# Reading a nanobody interface on a DUF2314 protein

The surface this nanobody covers is part strand, part loop. The strands present a tyrosine and a tryptophan, while a nearby loop offers a polar run of histidine, asparagine and glutamine. It belongs to our target, a DUF2314 domain-containing protein from Bacillales.

Target sequence: MYKLMNAVVQNKLHPNTFEIPTKSDIAKIKIDTYVKLCFEEVGKQSERMWVLVTFADGENFNGVLHNQPVGLRSVKHGDVVKFKHYNILSAPY

Starting nanobody: QVQLQESGGGLVQAGGSLRLSCAASGSLSSNFFLTWYRQAPGKQREWVATMKLGTELNYASSVEGRFTLSRDNAKNTVYLQMNSLKPEDTAVYYCNLYLEGRHYWGQGTQVTVSS

Every structure and binding outcome here is a prediction, with no experimental measurement behind it. Residues are numbered sequentially along each chain, without an antibody numbering scheme. Each design makes its swaps in the running best, initially the starting nanobody.

## Design 1: F33D and E56L

Q: Do F33D in CDR1 and E56L in CDR2 make the binder stick better?

A: No, predicted binding is far worse. In the running best, binder Phe33 rests against target Tyr34 and Trp50, and binder Glu56 hydrogen-bonds to Trp50. Aspartate puts charge between aromatic rings, and leucine cannot make that bond. Either could matter, but no reliable pose emerges to inspect.

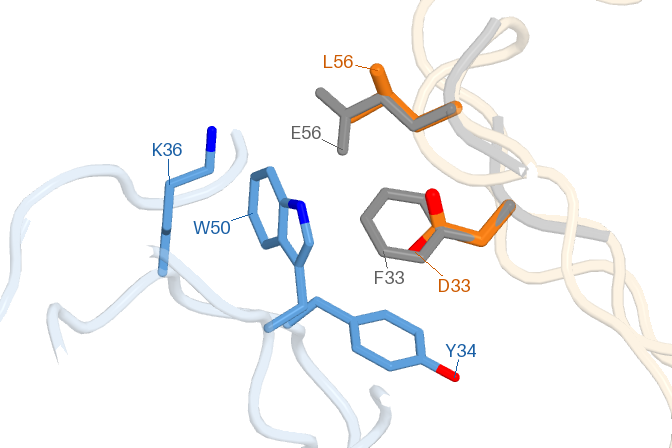
F33D and E56L overlaid on the earlier pose near target Tyr34, Lys36 and Trp50, with old side chains gray, new ones orange and target residues blue. Throughout, dashed lines are the polar contacts of just the one model drawn; only those that persist from model to model count as bonds in the text.

## Design 2: Y98H

Q: Is Y98H, in CDR3, a swap we would regret ordering?

A: Probably, since predicted binding falls sharply. Binder Tyr98 lies against target Thr33 and Tyr34, whereas the histidine version has no dependable placement. A smaller, more polar ring seems a poor substitute here.

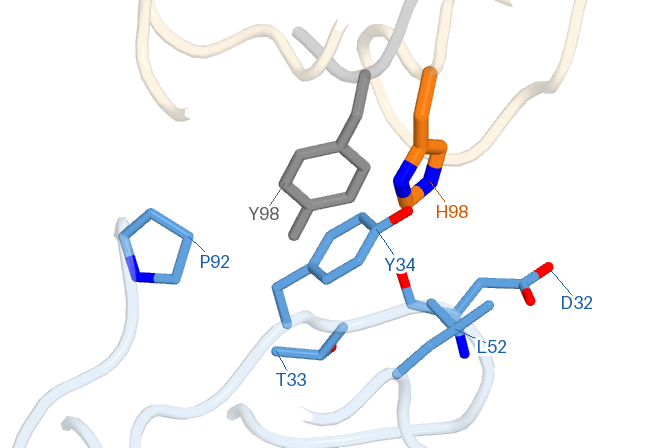
Y98H beside target Asp32, Thr33 and Tyr34.

## Design 3: F33W and N58T

Q: Do F33W and the CDR2 swap N58T render the binder less effective?

A: Yes, much less, by prediction. Tryptophan may be too bulky for binder Phe33's place beside target Tyr34 and Trp50. Threonine may be too short to replace binder Asn58, which touches target Asn67 and Gln68 and bonds to the latter's backbone. The pose becomes uncertain, and we cannot divide the blame.

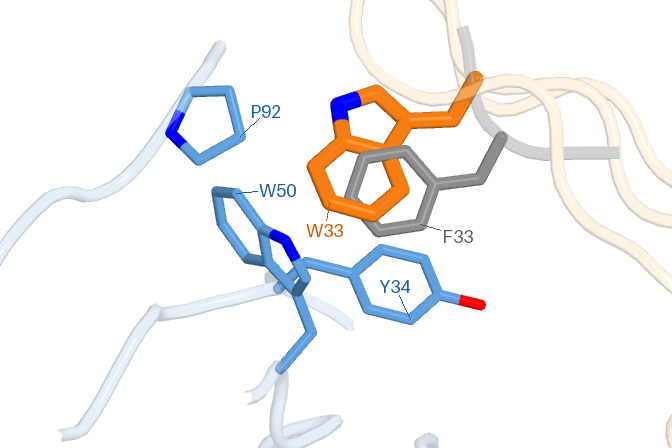
F33W beside target Tyr34, Trp50 and Pro92.

## Design 4: N58D and E100R

Q: What should we expect from N58D with the CDR3 swap E100R?

A: Predicted binding improves, making this the running best. Binder Asp58 keeps asparagine's shape and its contacts with target Asn67 and Gln68. Binder Arg100 only grazes target Tyr93, where glutamate had no stable contact. Such small differences do not explain the gain.

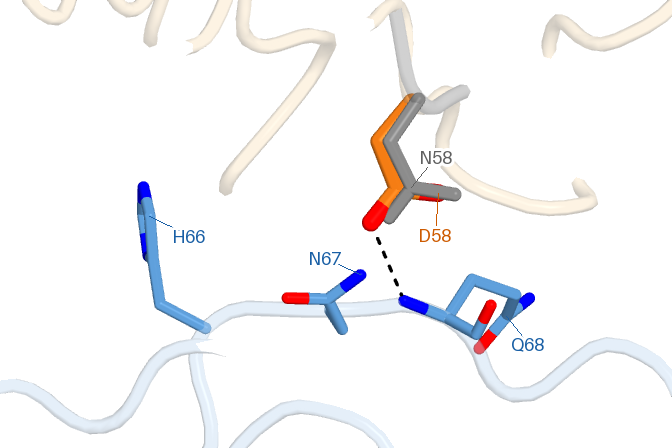
N58D beside target His66, Asn67 and Gln68.

## Design 5: Y59G and Y98D

Q: Do Y59G in CDR2 and Y98D strengthen binding?

A: No, the modelled binding is much weaker, with no trustworthy pose. Binder Tyr59 only brushes target Gln68, though glycine could loosen the backbone there. Aspartate replaces the ring covering target Thr33 and Tyr34 with a small charge, a plausible cause given design 2.

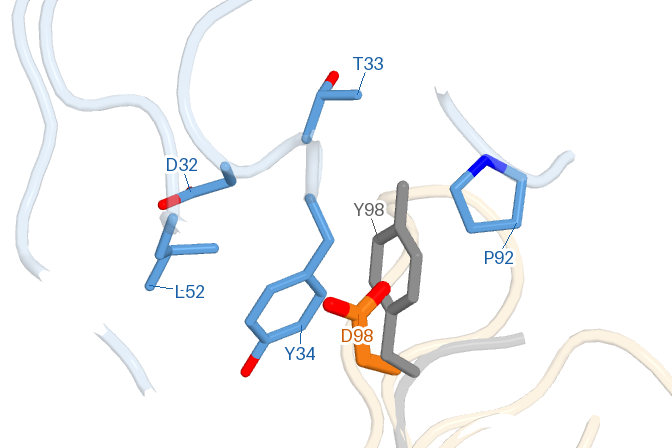
Y98D overlaid on the earlier pose near target Asp32, Thr33 and Tyr34.

## Design 6: K52F and L53F

Q: Would we regret ordering K52F and L53F, both in CDR2?

A: No, binding is predicted to improve, and both swaps join the running best. Binder Phe52 gives up lysine's hydrogen bond to the target His66 backbone, but keeps contact with Trp50 and His66 and adds Asn67. Binder Phe53 stays on target Trp50 while losing leucine's contact with Pro92.

Elsewhere, binder Thr35 gains packing against target His66, binder Asp58 bonds to target Asn67, and binder Phe33 leaves target Pro92. Aromatic faces plausibly suit the tryptophan, although neither swap is tested alone.

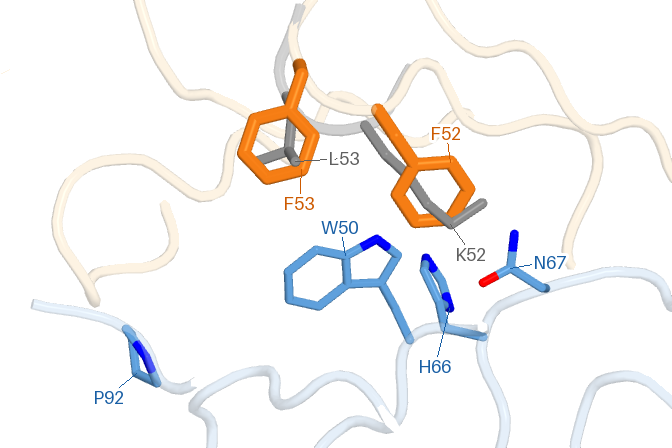
K52F and L53F beside target Trp50, His66, Asn67 and Pro92.

## Design 7: F53V and D58E

Q: Do F53V and D58E leave the binder less effective?

A: Yes, the predicted loss is large. Binder Val53 still touches target Trp50, and Glu58 keeps the bonds to target Asn67 and Gln68. However, binder Thr35 loses target His66, and binder His103 in CDR3 loses target Tyr34. The size changes may shift the whole binder, despite new contacts with target Pro92.

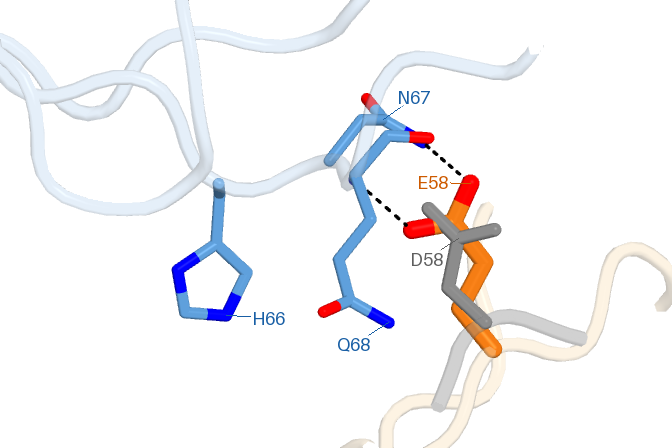
D58E beside target His66, Asn67 and Gln68.

## Design 8: T50R and Y98F

Q: How should T50R in CDR2, with Y98F, compare with the running best?

A: Predicted binding is severely impaired. Binder Arg50 keeps threonine's hold on target His66 and adds hydrogen bonds to its backbone and to His77. Binder Phe98 retains the ring contacts but loses the bond that Tyr98 now makes to the target Tyr34 backbone. Binder Thr35 and His103 again lose target His66 and Tyr34, so the long arginine may be crowding its neighbours.

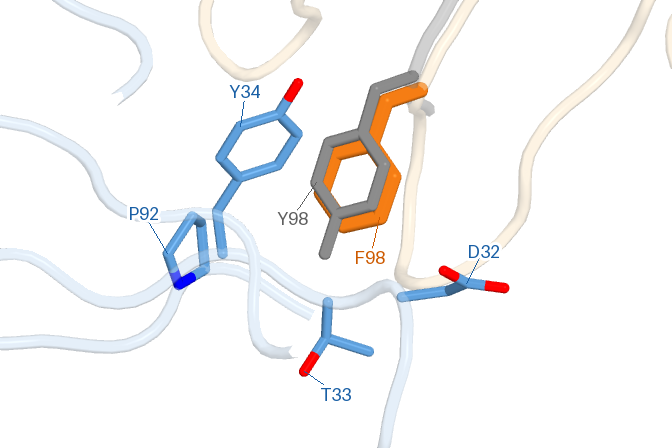
Y98F beside target Asp32, Thr33 and Tyr34.

## Design 9: Y98F and R100D

Q: Does Y98F with R100D make the binder stick better?

A: No, predicted binding stays roughly level, and the running best stands. Binder Phe98 still covers target Thr33 and Tyr34, and neither residue at binder position 100 holds a lasting contact. Binder Asn31, Phe33 and Phe53 gain contacts with target Pro92. The tyrosine hydroxyl looks dispensable, which points toward T50R as the trouble in design 8.

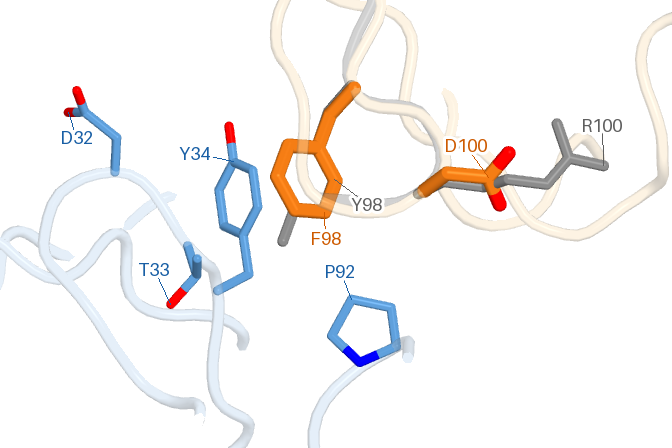
Y98F and R100D, with target Asp32, Thr33, Tyr34 and Pro92.

## Design 10: F33G and G101S

Q: Would we regret ordering F33G with the CDR3 swap G101S?

A: Probably, as computed binding drops steeply. Glycine erases binder Phe33's packing on target Tyr34 and Trp50, while position 101 barely reaches the target before or after. Binder Phe52 and Phe53 pick up target Tyr34, but binder His103 loses it. The missing ring is the likelier cause.

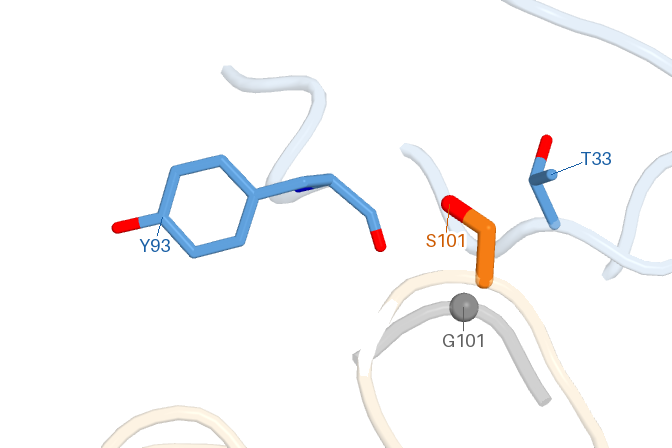
G101S beside target Thr33 and Tyr93.

## Design 11: F33Q and F52Y

Q: Do F33Q and F52Y render the binder less effective?

A: Yes, far less in the prediction, which finds no convincing pose. Glutamine puts a flexible polar chain where binder Phe33 meets target Tyr34 and Trp50. Tyrosine adds a hydroxyl where binder Phe52 meets target Trp50, His66 and Asn67. Either might disturb the fit.

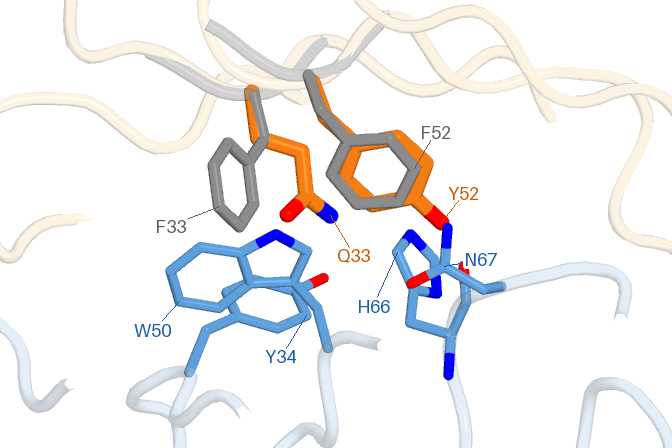
F33Q and F52Y overlaid on the earlier pose near target Tyr34, Trp50, His66 and Asn67.

## Design 12: N31W and D58V

Q: What is the expected outcome of N31W in CDR1 with D58V?

A: Much weaker predicted binding. Binder Asn31 skims target Tyr93, and tryptophan finds no steady partner. Binder Val58 cannot make aspartate's hydrogen bonds to target Asn67 and Gln68, and only brushes Asn67. Losing that polar link may explain why binder Thr35 and His103 also lose contacts.

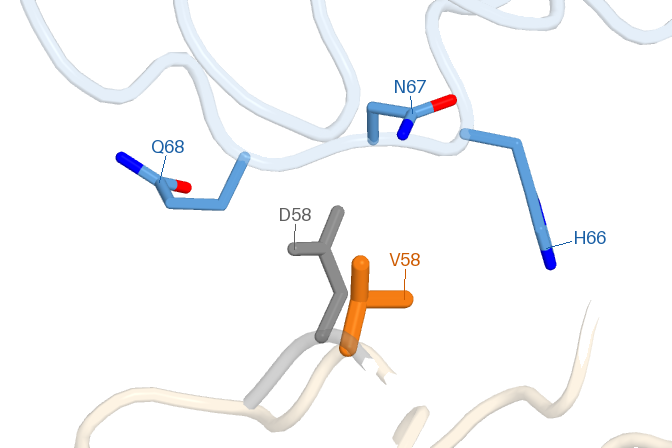
D58V beside target His66, Asn67 and Gln68.

## Design 13: T35P and F53Y

Q: Do T35P in CDR1 and F53Y tighten binding?

A: No, the prediction is far worse. Proline loses binder Thr35's hydrogen bond and packing with target His66, and merely grazes Tyr34. Binder Thr50 loses His66 too. Binder Tyr53 keeps target Trp50 and adds Pro92, so suspicion falls on proline, which can also distort a strand.

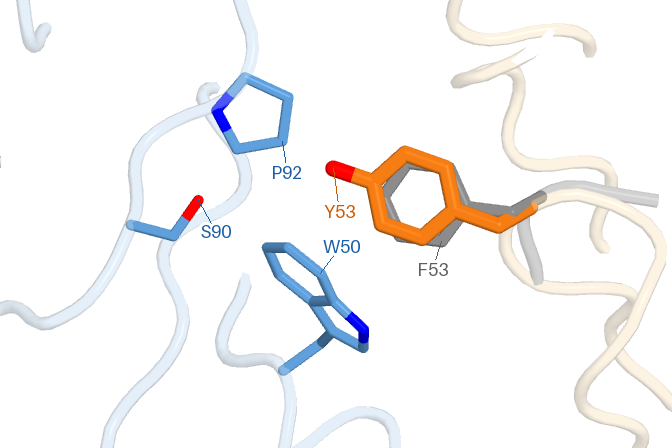
F53Y beside target Trp50, Ser90 and Pro92.

## Design 14: D58N

Q: Is D58N a swap we would regret?

A: No, predicted binding improves, and this becomes the running best. Binder Asn58 loses aspartate's hydrogen bond to target Asn67, but packs on Asn67 and Gln68 and keeps the Gln68 backbone bond. Binder Phe53 gains target Pro92. A neutral amide may be easier to bury than a charge. This reverses half of design 4, hinting that N58D was not that design's advantage, though the neighbours have since changed.

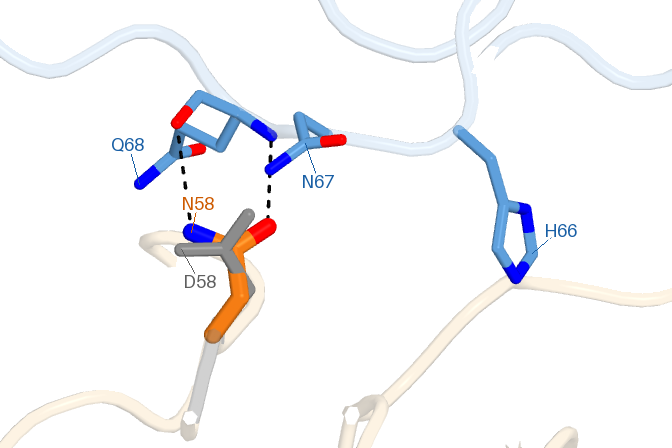
D58N beside target His66, Asn67 and Gln68.

## Design 15: T35N

Q: Does T35N make the binder less effective?

A: No, it is predicted to be about equally effective, so the running best stands. Binder Asn35 preserves the hydrogen bond to target His66, although positions 35 and 50 both stop packing against it. The bond seems to matter more than threonine's exact shape.

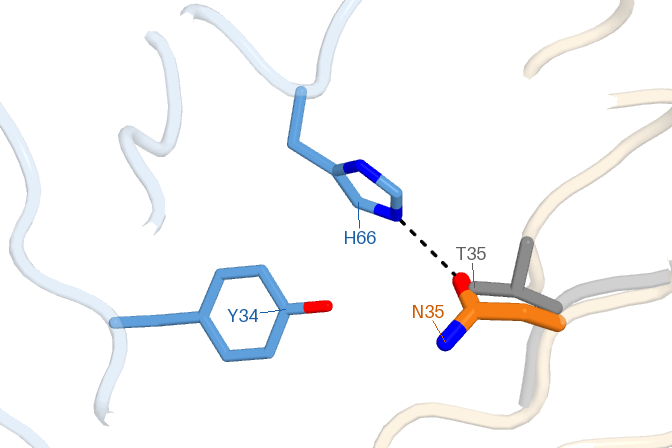
T35N beside target Tyr34 and His66.

## Design 16: Y98I

Q: What should we expect of Y98I relative to the running best?

A: A large predicted loss. Binder Ile98 still touches target Tyr34 but loses Thr33 and the backbone bond. Binder His103 loses its bond to the target Asp32 backbone and its contact with Tyr34. Binder Glu56 gains a salt bridge to target Lys36 and a bond to Trp50, which do not compensate. Hydrophobicity alone seems insufficient at position 98.

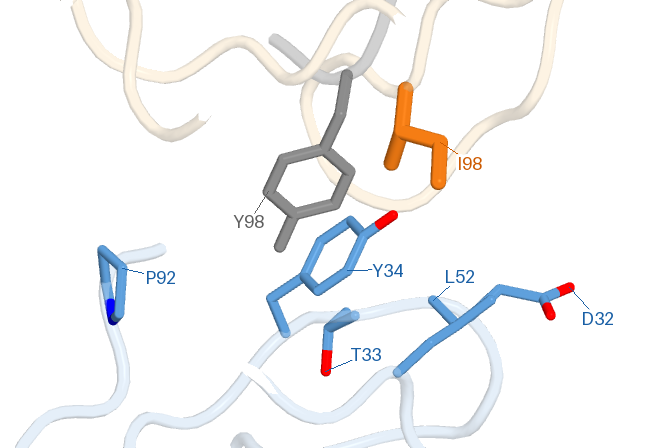
Y98I beside target Asp32, Thr33 and Tyr34.

## Design 17: T35S and Y98L

Q: Do T35S and Y98L make the binder stick better?

A: No, modelled binding is far worse. Binder Ser35 keeps the bond to target His66 without the packing, much as asparagine does. Binder Leu98 reaches target Thr33 and Tyr34 but lacks the backbone bond, and binder His103 again loses Tyr34. The missing flat ring is the likelier cause, perhaps because it supports His103.

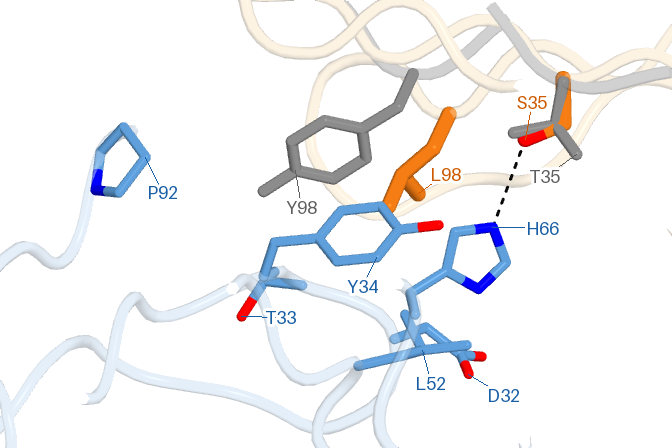
T35S and Y98L beside target Thr33, Tyr34 and His66.

## What this target wants

Design 14 is the best overall, predicted to bind far better than the start, with a confidently modelled interface. It carries K52F, L53F and E100R.

Final nanobody: QVQLQESGGGLVQAGGSLRLSCAASGSLSSNFFLTWYRQAPGKQREWVATMFFGTELNYASSVEGRFTLSRDNAKNTVYLQMNSLKPEDTAVYYCNLYLRGRHYWGQGTQVTVSS

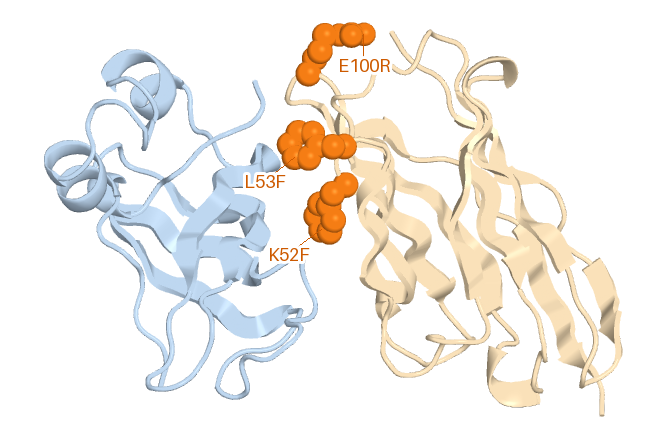
The final complex, with the target pale blue, the binder pale orange and side chains that differ from the start as orange spheres.

The predictions favor rings over the target's aromatic patch: binder Phe33 against Tyr34 and Trp50, with Phe52 and Phe53 also on Trp50. Every design replacing Phe33 fares much worse, though each carries a second swap. Binder position 98 appears to need tyrosine or phenylalanine over target Thr33 and Tyr34.

On the polar loop, they favor compact hydrogen-bonding side chains: threonine or asparagine at binder position 35 and threonine at 50 for target His66, and asparagine at 58 for the Gln68 backbone. Binder Trp47, never varied, rests on target Gln68 and His77. Binder His103, also unvaried, loses target Tyr34 in every large predicted decline that retains a pose.

The predictions argue against histidine or aliphatic residues at binder position 98 and, less directly, against proline at 35, arginine at 50 and valine at 58. They do not favor new hydrogen bonds or salt bridges that come at the cost of the established fit around target Tyr34 and His66.